Client: My target is a DUF465 domain-containing protein from Deltaproteobacteria bacterium RBG_13_65_10: MDAKDEALIAEVAKENEELKKLWEEHLEYKRKIGNLDGRPYLTAEQEIERKRLQKYKLAGKDRIEEIVRPYRQ

My starting binder is this nanobody: QVQLVESGGGLVRTGGSLRLSCAASGSSSIPYYSKWYRQAPGLQREWIATIFLGGSTSYASSVEGRFTGSRENEETVYLYLNNLEPEDTAVYYCEVSDLMERESYWGQGTQVTVSS

Predicted structure:
């Protein structure tokens, strides 16, 4: 997502609780994936967790984009 | 296809507690999040809680502080109903949203009855 999109999300989230929660979860997924990607290697369990987090992040992002689409030009 | 199973309703006295469950199963491991609604006789269906994919929750003001949602896994969520009052008597429904296919599924509901 670009900076324009993130600014729009932050503004709409002030009045949309669903978007606020989805955005908070999205940022948490990014943080957790980044922590795993910072390691020299991952265990089998960590690889499964990373794939799960990526799946959740993608699903949440799709919903976020659906919510914010009406607010775009 | 997503199959929904709701359970946990029943008869309870004022001040009592119940745990409702909503299990969504099917051929897919696609992530879901759940909304809980309730409908008392003669009233419109009322949204009461959302349990998001990552376990975050939102509540209607009428139940906040008394009801707690949690996610067990990708398929199962719970709604804990505490300090129940007669006005909480209703059929409770779970809606499961498939975020990837943009489809929603509803269960048949589970009856909660709170006696004085």
């Amino acid at each position: 997502m670009d900076a324009k999109d993130e600014a729009l999300i932050a503004e709409v989230a002030k009045e949309n609780e669903e978007l606020k929660k989805l955005w908070e979860e999205h940022l948490e997924y990014k943080r957790k994936i980044g922590n795993l990607d910072g390691r020299p290697y991952l265990t089998a369990e960590q690889e499964i967790e990373r794939k799960r987090l990526q799946k959740y992040k993608l699903a949440g992002k799709d919903r976020i984009e659906e919510i914010v689409r009406p607010y775009r030009q | 296809q997503v199959q929904l199973v709701e359970s946990g309703g029943g008869l309870v006295r004022t001040g009592g507690s119940l745990r409702l469950s909503c299990a969504a199963s099917g051929s897919s491991s696609i992530p879901y999040y759940s909304k809980w609604y309730r409908q008392a006789p003669g009233l419109q269906r009322e949204w009461i809680a959302t349990i998001f994919l990552g376990g975050s929750t939102s509540y209607a003001s009428s139940v906040e502080g008394r009801f707690t949602g949690s996610r067990e896994n990708e398929e199962t969520v719970y709604l804990y109903l505490n300090n129940l009052e007669p006005e909480d008597t209703a059929v409770y429904y779970c809606e499961v949203s498939d975020l990837m296919e943009r489809e929603s599924y509803w269960g048949q509901g589970t009856q909660v009855t709170v006696s004085s």

Consultant: Every structure and binding change here is a computational prediction rather than an observation.

Client: Numbering each chain sequentially, the first round is L53W in the binder's CDR2, where leucine rests against target Y56. Does it sacrifice binding strength?

Consultant: Yes, predicted strength drops, so the starting design remains the template, the one each round builds on. The variant has no reliable pose, so its contacts can't explain the loss. Tryptophan may be too bulky here.

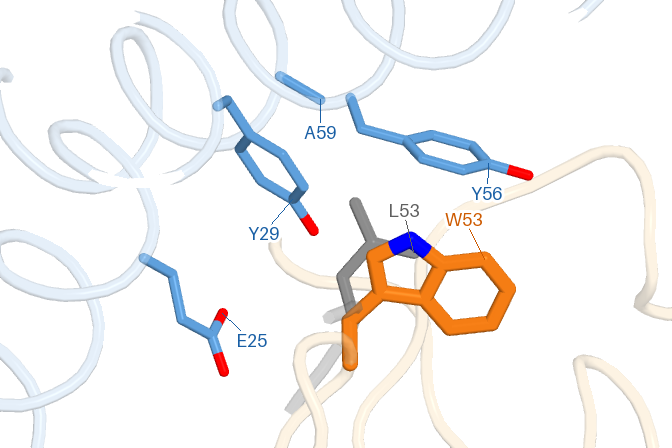
Binder mutation L53W, with the old side chain gray, the new one orange, and target E25, Y29, Y56 and A59 blue. Dashes in these pictures mark polar contacts in a single prediction; a bond that most other predictions lack is treated as absent in the text.

Client: Evaluate G55R for affinity. This CDR2 glycine hydrogen-bonds through its backbone to target E25.

Consultant: Predicted affinity decreases, and the binder's placement becomes uncertain. Arginine looks like a natural partner for glutamate, but the loop may depend on glycine's small size and backbone freedom.

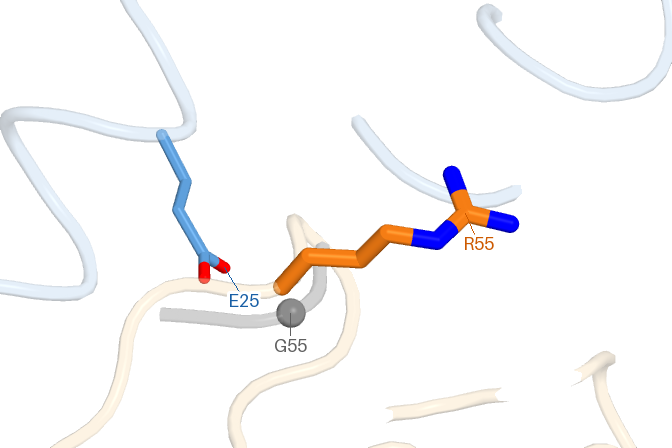
G55R on the binder, with target E25.

Client: Would I regret ordering Y33R with L53D? Binder Y33, in CDR1, hydrogen-bonds to target E18, and the leucine touches target Y56.

Consultant: Probably; modelled binding gets worse. No dependable pose emerges, and neither mutation can be singled out. Both introduce charges that could be costly to shield from water.

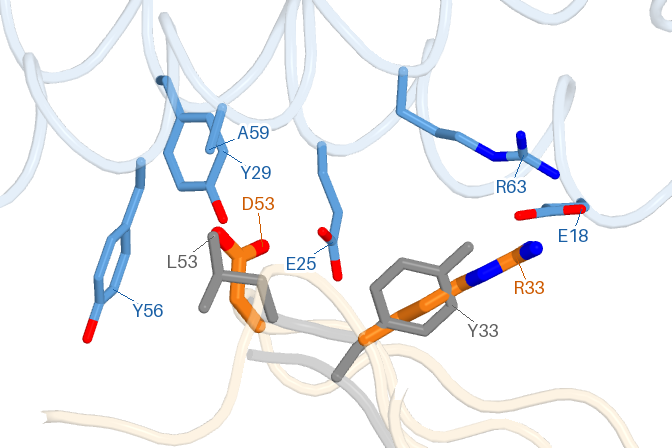
Y33R and L53D laid onto the template's pose, with target E18, E25, Y56 and R63.

Client: Does F52L sacrifice strength? This CDR2 ring lies against target E18, K21 and L22.

Consultant: Yes, computed strength falls. The new contacts are unresolved, but leucine may cover this stretch of helix less well than a flat ring. Even glutamate and lysine have nonpolar stems for a ring to lie on.

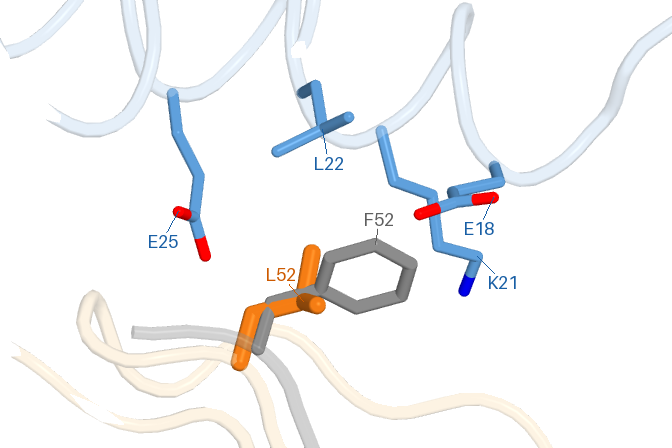
F52L, with target E18, K21, L22 and E25.

Client: Evaluate F52I with S58G. That replaces the same ring, plus a CDR2 serine that grazes target E17 and K21.

Consultant: Expected affinity decreases, with no trustworthy pose. This fits a preference for a ring at binder position 52, though extra flexibility from the glycine could also contribute.

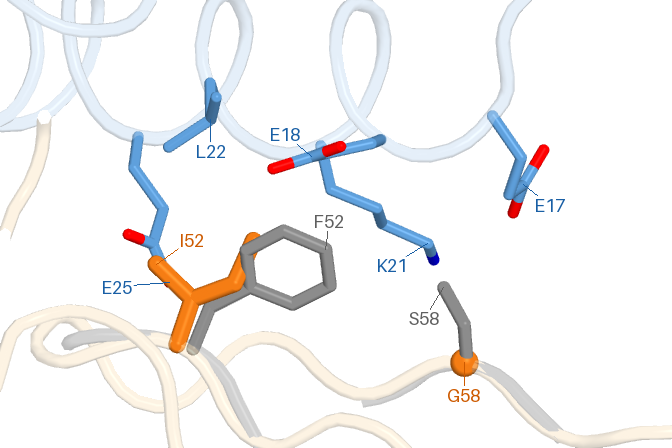
F52I and S58G laid onto the template's pose, with target E17, E18, K21 and L22.

Client: Would I regret Y33F? It changes the tyrosine that hydrogen-bonds to target E18.

Consultant: Probably; predicted binding weakens. The pose is uncertain, but phenylalanine lacks only the hydroxyl, so losing that hydrogen bond is a plausible cause.

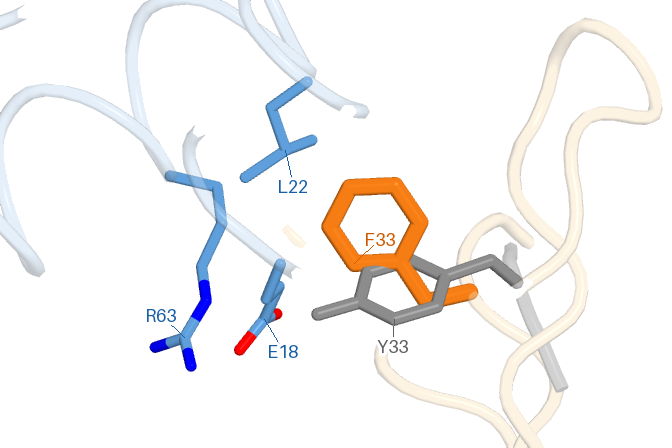
Y33F, with target E18, L22 and R63.

Client: Does P31I with F52H cost strength? The CDR1 proline nestles against target K55, Y56 and A59, while the phenylalanine covers target E18, K21 and L22.

Consultant: Yes, modelled strength is lost, and there are no reliable contacts to read. Isoleucine removes proline's backbone constraint, and histidine is a smaller, more polar ring than phenylalanine. Either could matter.

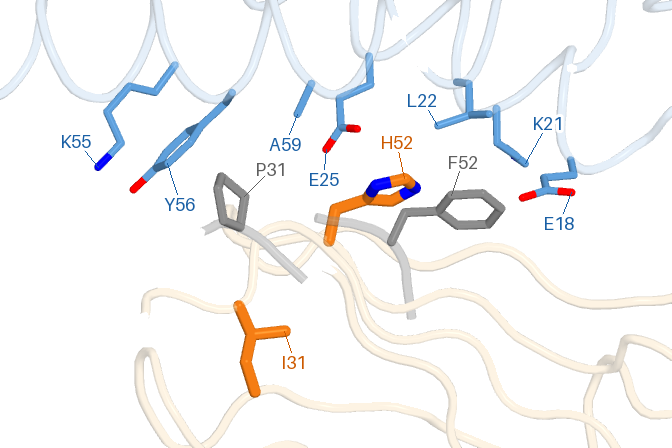
P31I and F52H, with target E18, K21, L22, K55, Y56 and A59.

Client: Evaluate F52I with L53M, at the ring on target E18, K21 and L22 and the leucine on target Y56.

Consultant: Computed affinity decreases, again without a settled pose. Methionine's share is unknown, but every variant so far with an aliphatic side chain at binder position 52 fares worse.

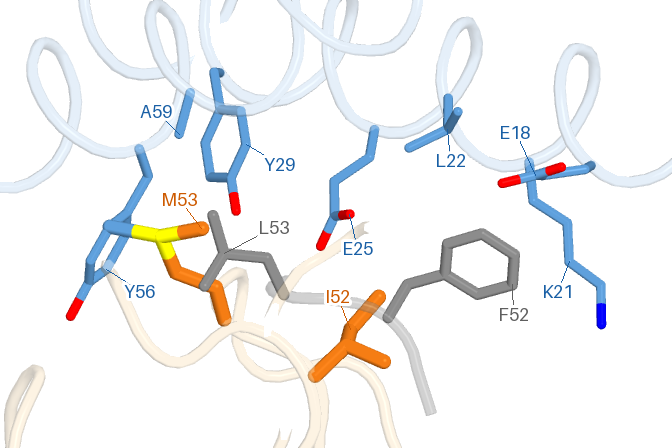
F52I and L53M, with target E18, K21, L22 and Y56.

Client: Is Y33R with G55R an order I'd regret? The original residues hydrogen-bond to target E18 and E25, respectively.

Consultant: Probably; binding is predicted to worsen, and the binder can't be placed with confidence. G55R already loses on its own. Nearby acidic residues on the target seem insufficient reason to add arginines.

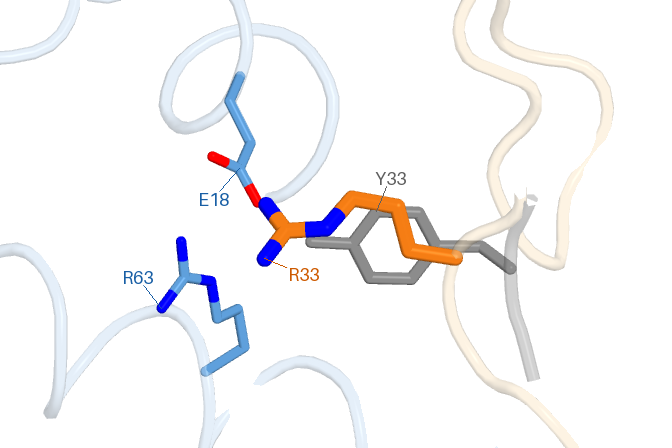
Y33R laid onto the template's pose, with target E18 and R63.

Client: Does S56D sacrifice strength? This CDR2 serine sits against target E25 and hydrogen-bonds to it through both backbone and side chain.

Consultant: Yes, expected strength declines. With no firm pose I can only infer why: aspartate replaces a hydrogen-bond donor with a negative charge beside a glutamate.

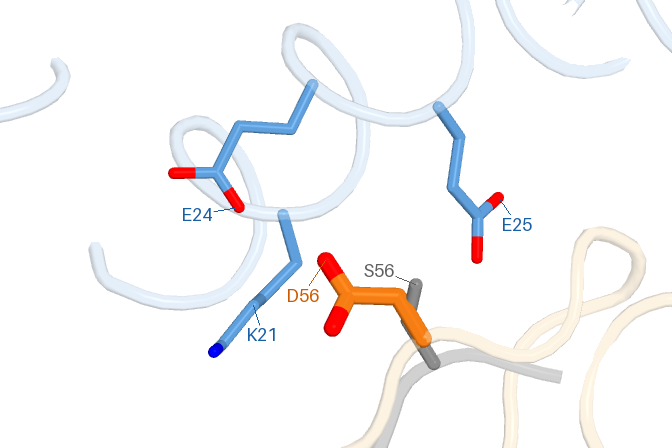
S56D, with target K21, E24 and E25.

Client: Evaluate F52Y, again at the ring touching target E18, K21 and L22.

Consultant: Predicted affinity increases greatly, and this becomes the template. Tyrosine lies against target E18 and K21. Elsewhere, binder M100 gains contact with target E66, and binder R102 no longer sits near the like charge of target R69. Keeping the ring while subtly shifting the fit may help, but no hydrogen bond from the new hydroxyl appears, and the local contacts don't explain so large a gain.

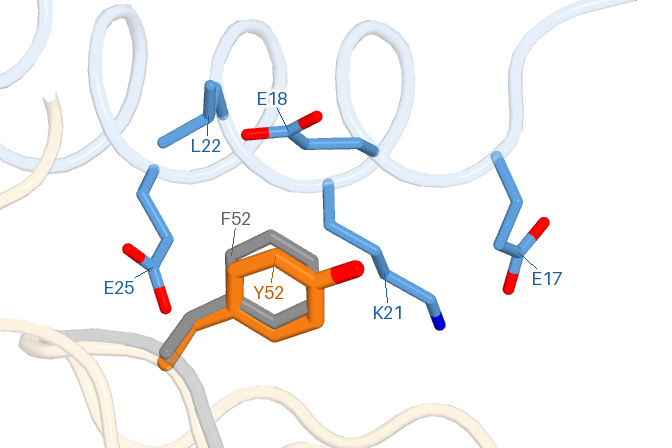
F52Y, with target E17, E18, K21, L22 and E25.

Client: Would I regret G54H? This CDR2 glycine's backbone hydrogen-bonds to target E25 and Y29.

Consultant: Very probably; modelled binding gets far worse. No convincing pose remains. The backbone likely approaches the target too closely, or turns too tightly, to accommodate histidine.

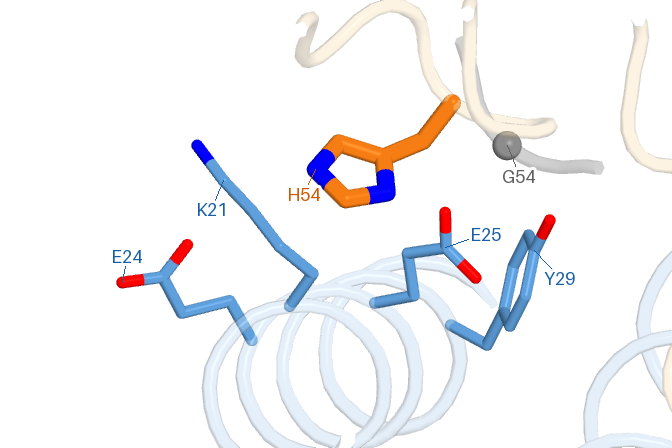
G54H, with target K21, E24, E25 and Y29.

Client: Does M100N with E101T, in CDR3, sacrifice strength? The template's methionine lies along target D62, R63 and E66, and its glutamate is near the like charge of target E18.

Consultant: Yes, predicted strength falls. Neither new residue keeps a steady contact with the target. Losing methionine's long packing surface may outweigh any relief from repulsion, though this round doesn't separate the mutations.

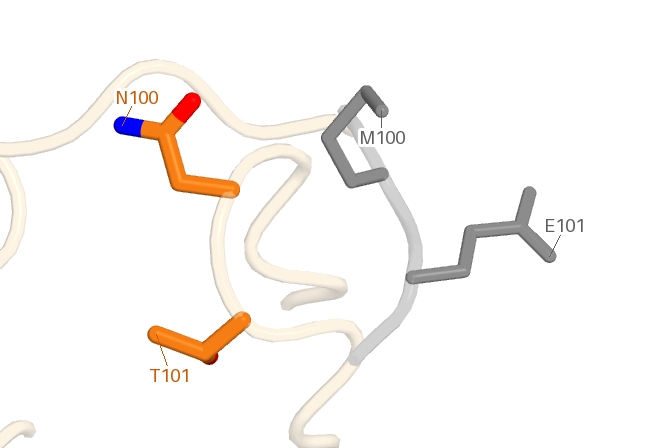
M100N and E101T, with the old binder laid onto the new pose and no target residue close enough to draw.

Client: Evaluate S97R, at a CDR3 serine with no lasting target contact.

Consultant: Computed affinity decreases. Arginine finds no steady partner on the target either. Binder S29 and P31 gain contacts with target K55, and binder E74 a salt bridge to target R52, but binder Y33 and M100 lose packing against target E18 and E66, respectively. The larger side chain may disturb the fit indirectly.

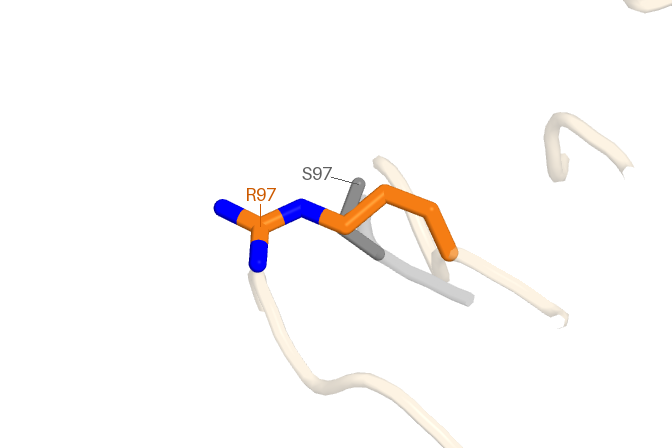
S97R, with no target residue near enough to draw.

Client: Would I regret G55L, at the glycine whose backbone bonds to target E25?

Consultant: Probably; expected binding is worse. The backbone bond survives and binder P31 gains contact with target K55, so the contacts don't explain the loss. Since arginine also loses here, the loop's shape may favor glycine.

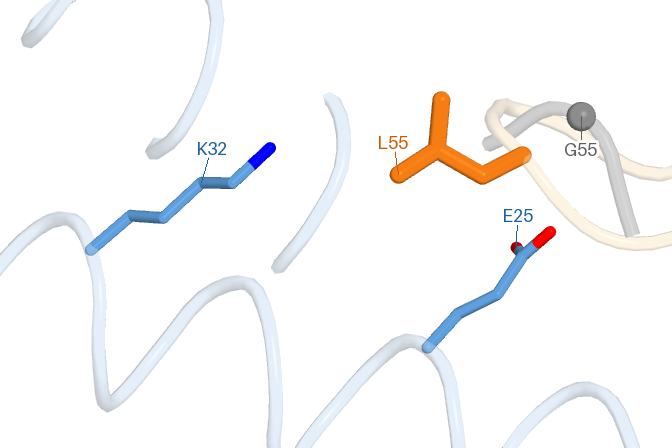
G55L, with target E25 and K32.

Client: Does L53P with L99I sacrifice strength? Binder L53 touches target Y56, and binder L99, in CDR3, touches target A59 and R63.

Consultant: No, predicted strength improves greatly, and both mutations enter the template. Each new residue keeps the same partners, and binder P31 gains packing against target Y56. Proline may hold CDR2 in a shape that suits the target, but this round alone can't assign the credit.

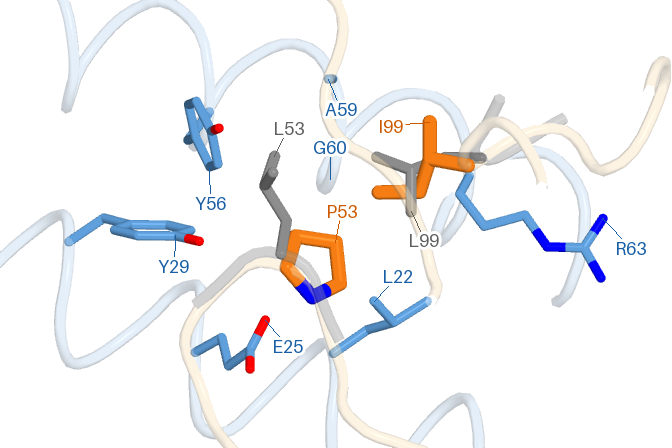
L53P and L99I, with target L22, E25, Y29, Y56, A59 and R63.

Client: Evaluate S29R. This CDR1 serine makes a backbone hydrogen bond to target K55.

Consultant: There is no discernible effect on modelled affinity, so the template keeps serine. Arginine only brushes target K55, which suggests the original bond contributes little.

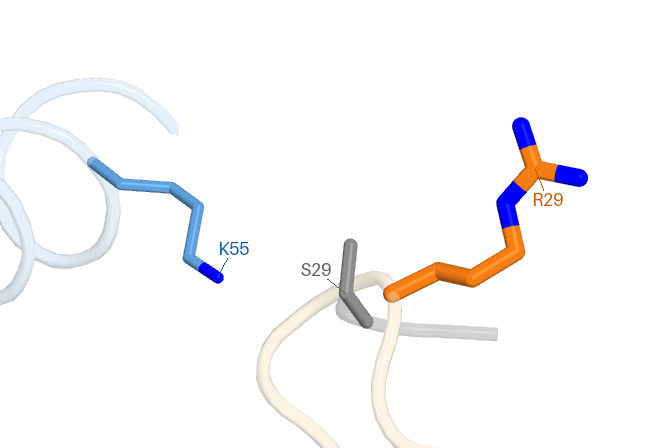
S29R, with target K55.

Client: Is I99L something I'd regret ordering? It restores leucine where isoleucine meets target A59 and R63.

Consultant: No, it improves predicted binding and becomes the template. Leucine contacts target A59, and binder Y52 gains packing against target L22. Leucine branches farther from the backbone, which may let the surfaces settle together better. This also isolates L53P as the source of the earlier pair's gain.

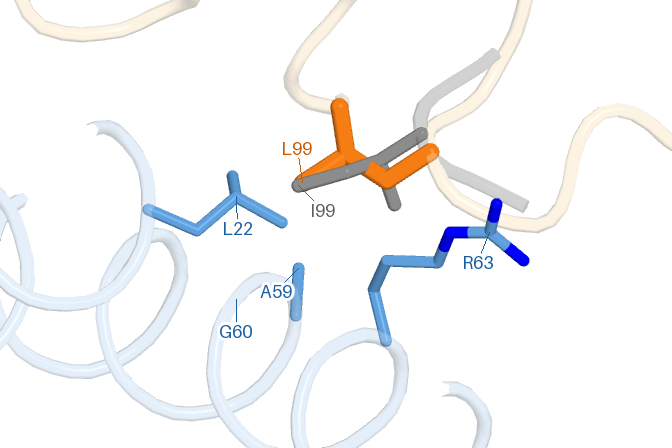
I99L, with target L22, A59, G60 and R63.

Client: Does Y52F sacrifice strength? The tyrosine now rests on target E18, K21 and L22.

Consultant: No, computed strength is about the same, and the template keeps tyrosine. Phenylalanine touches the same residues, although binder S58 loses packing against target E17. The hydroxyl's earlier advantage seems to depend on context: with proline next door, either ring serves.

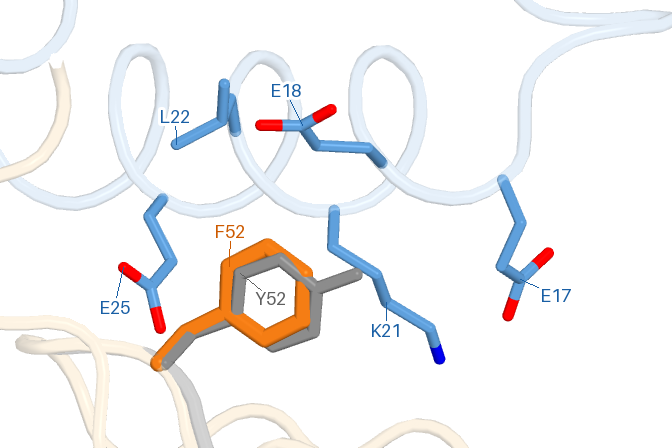
Y52F, with target E17, E18, K21, L22 and E25.

Client: Which design is best overall?

Consultant: The one carrying F52Y and L53P, predicted to bind far better than the start, with a confidently modelled interface: QVQLVESGGGLVRTGGSLRLSCAASGSSSIPYYSKWYRQAPGLQREWIATIYPGGSTSYASSVEGRFTGSRENEETVYLYLNNLEPEDTAVYYCEVSDLMERESYWGQGTQVTVSS

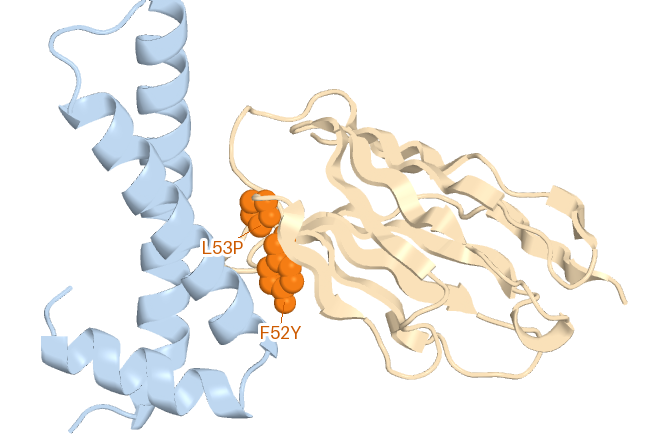
The whole final complex, with the target pale blue, the binder pale orange, and the side chains changed by F52Y and L53P as orange spheres.

Client: What does this target want from a binder?

Consultant: The predictions favor a CDR2 that fits closely against the target's helices. That means tyrosine or phenylalanine at binder position 52, covering target E18, K21 and L22, and proline at binder position 53 against target Y56. Binder G54, G55 and S56 then hydrogen-bond to target E25, with the first also reaching target Y29.

In CDR1, they favor tyrosine at position 33 for its bond to target E18, while binder P31 sits against target Y56 and A59. In CDR3, they prefer leucine to isoleucine at position 99, on target A59. They also favor keeping binder M100 and E101, examined only as a pair: the methionine spans target D62, R63 and E66, and the glutamate forms a salt bridge with target R63 in the final model.

On the binder, the predictions argue against an aliphatic residue at 52, tryptophan at 53, bulky replacements for the glycines at 54 and 55, and aspartate at 56. No variant with an added arginine improves predicted binding, despite the target's many acidic residues. Loop shape, close packing and neutral hydrogen-bond donors appear to count for more than added charge.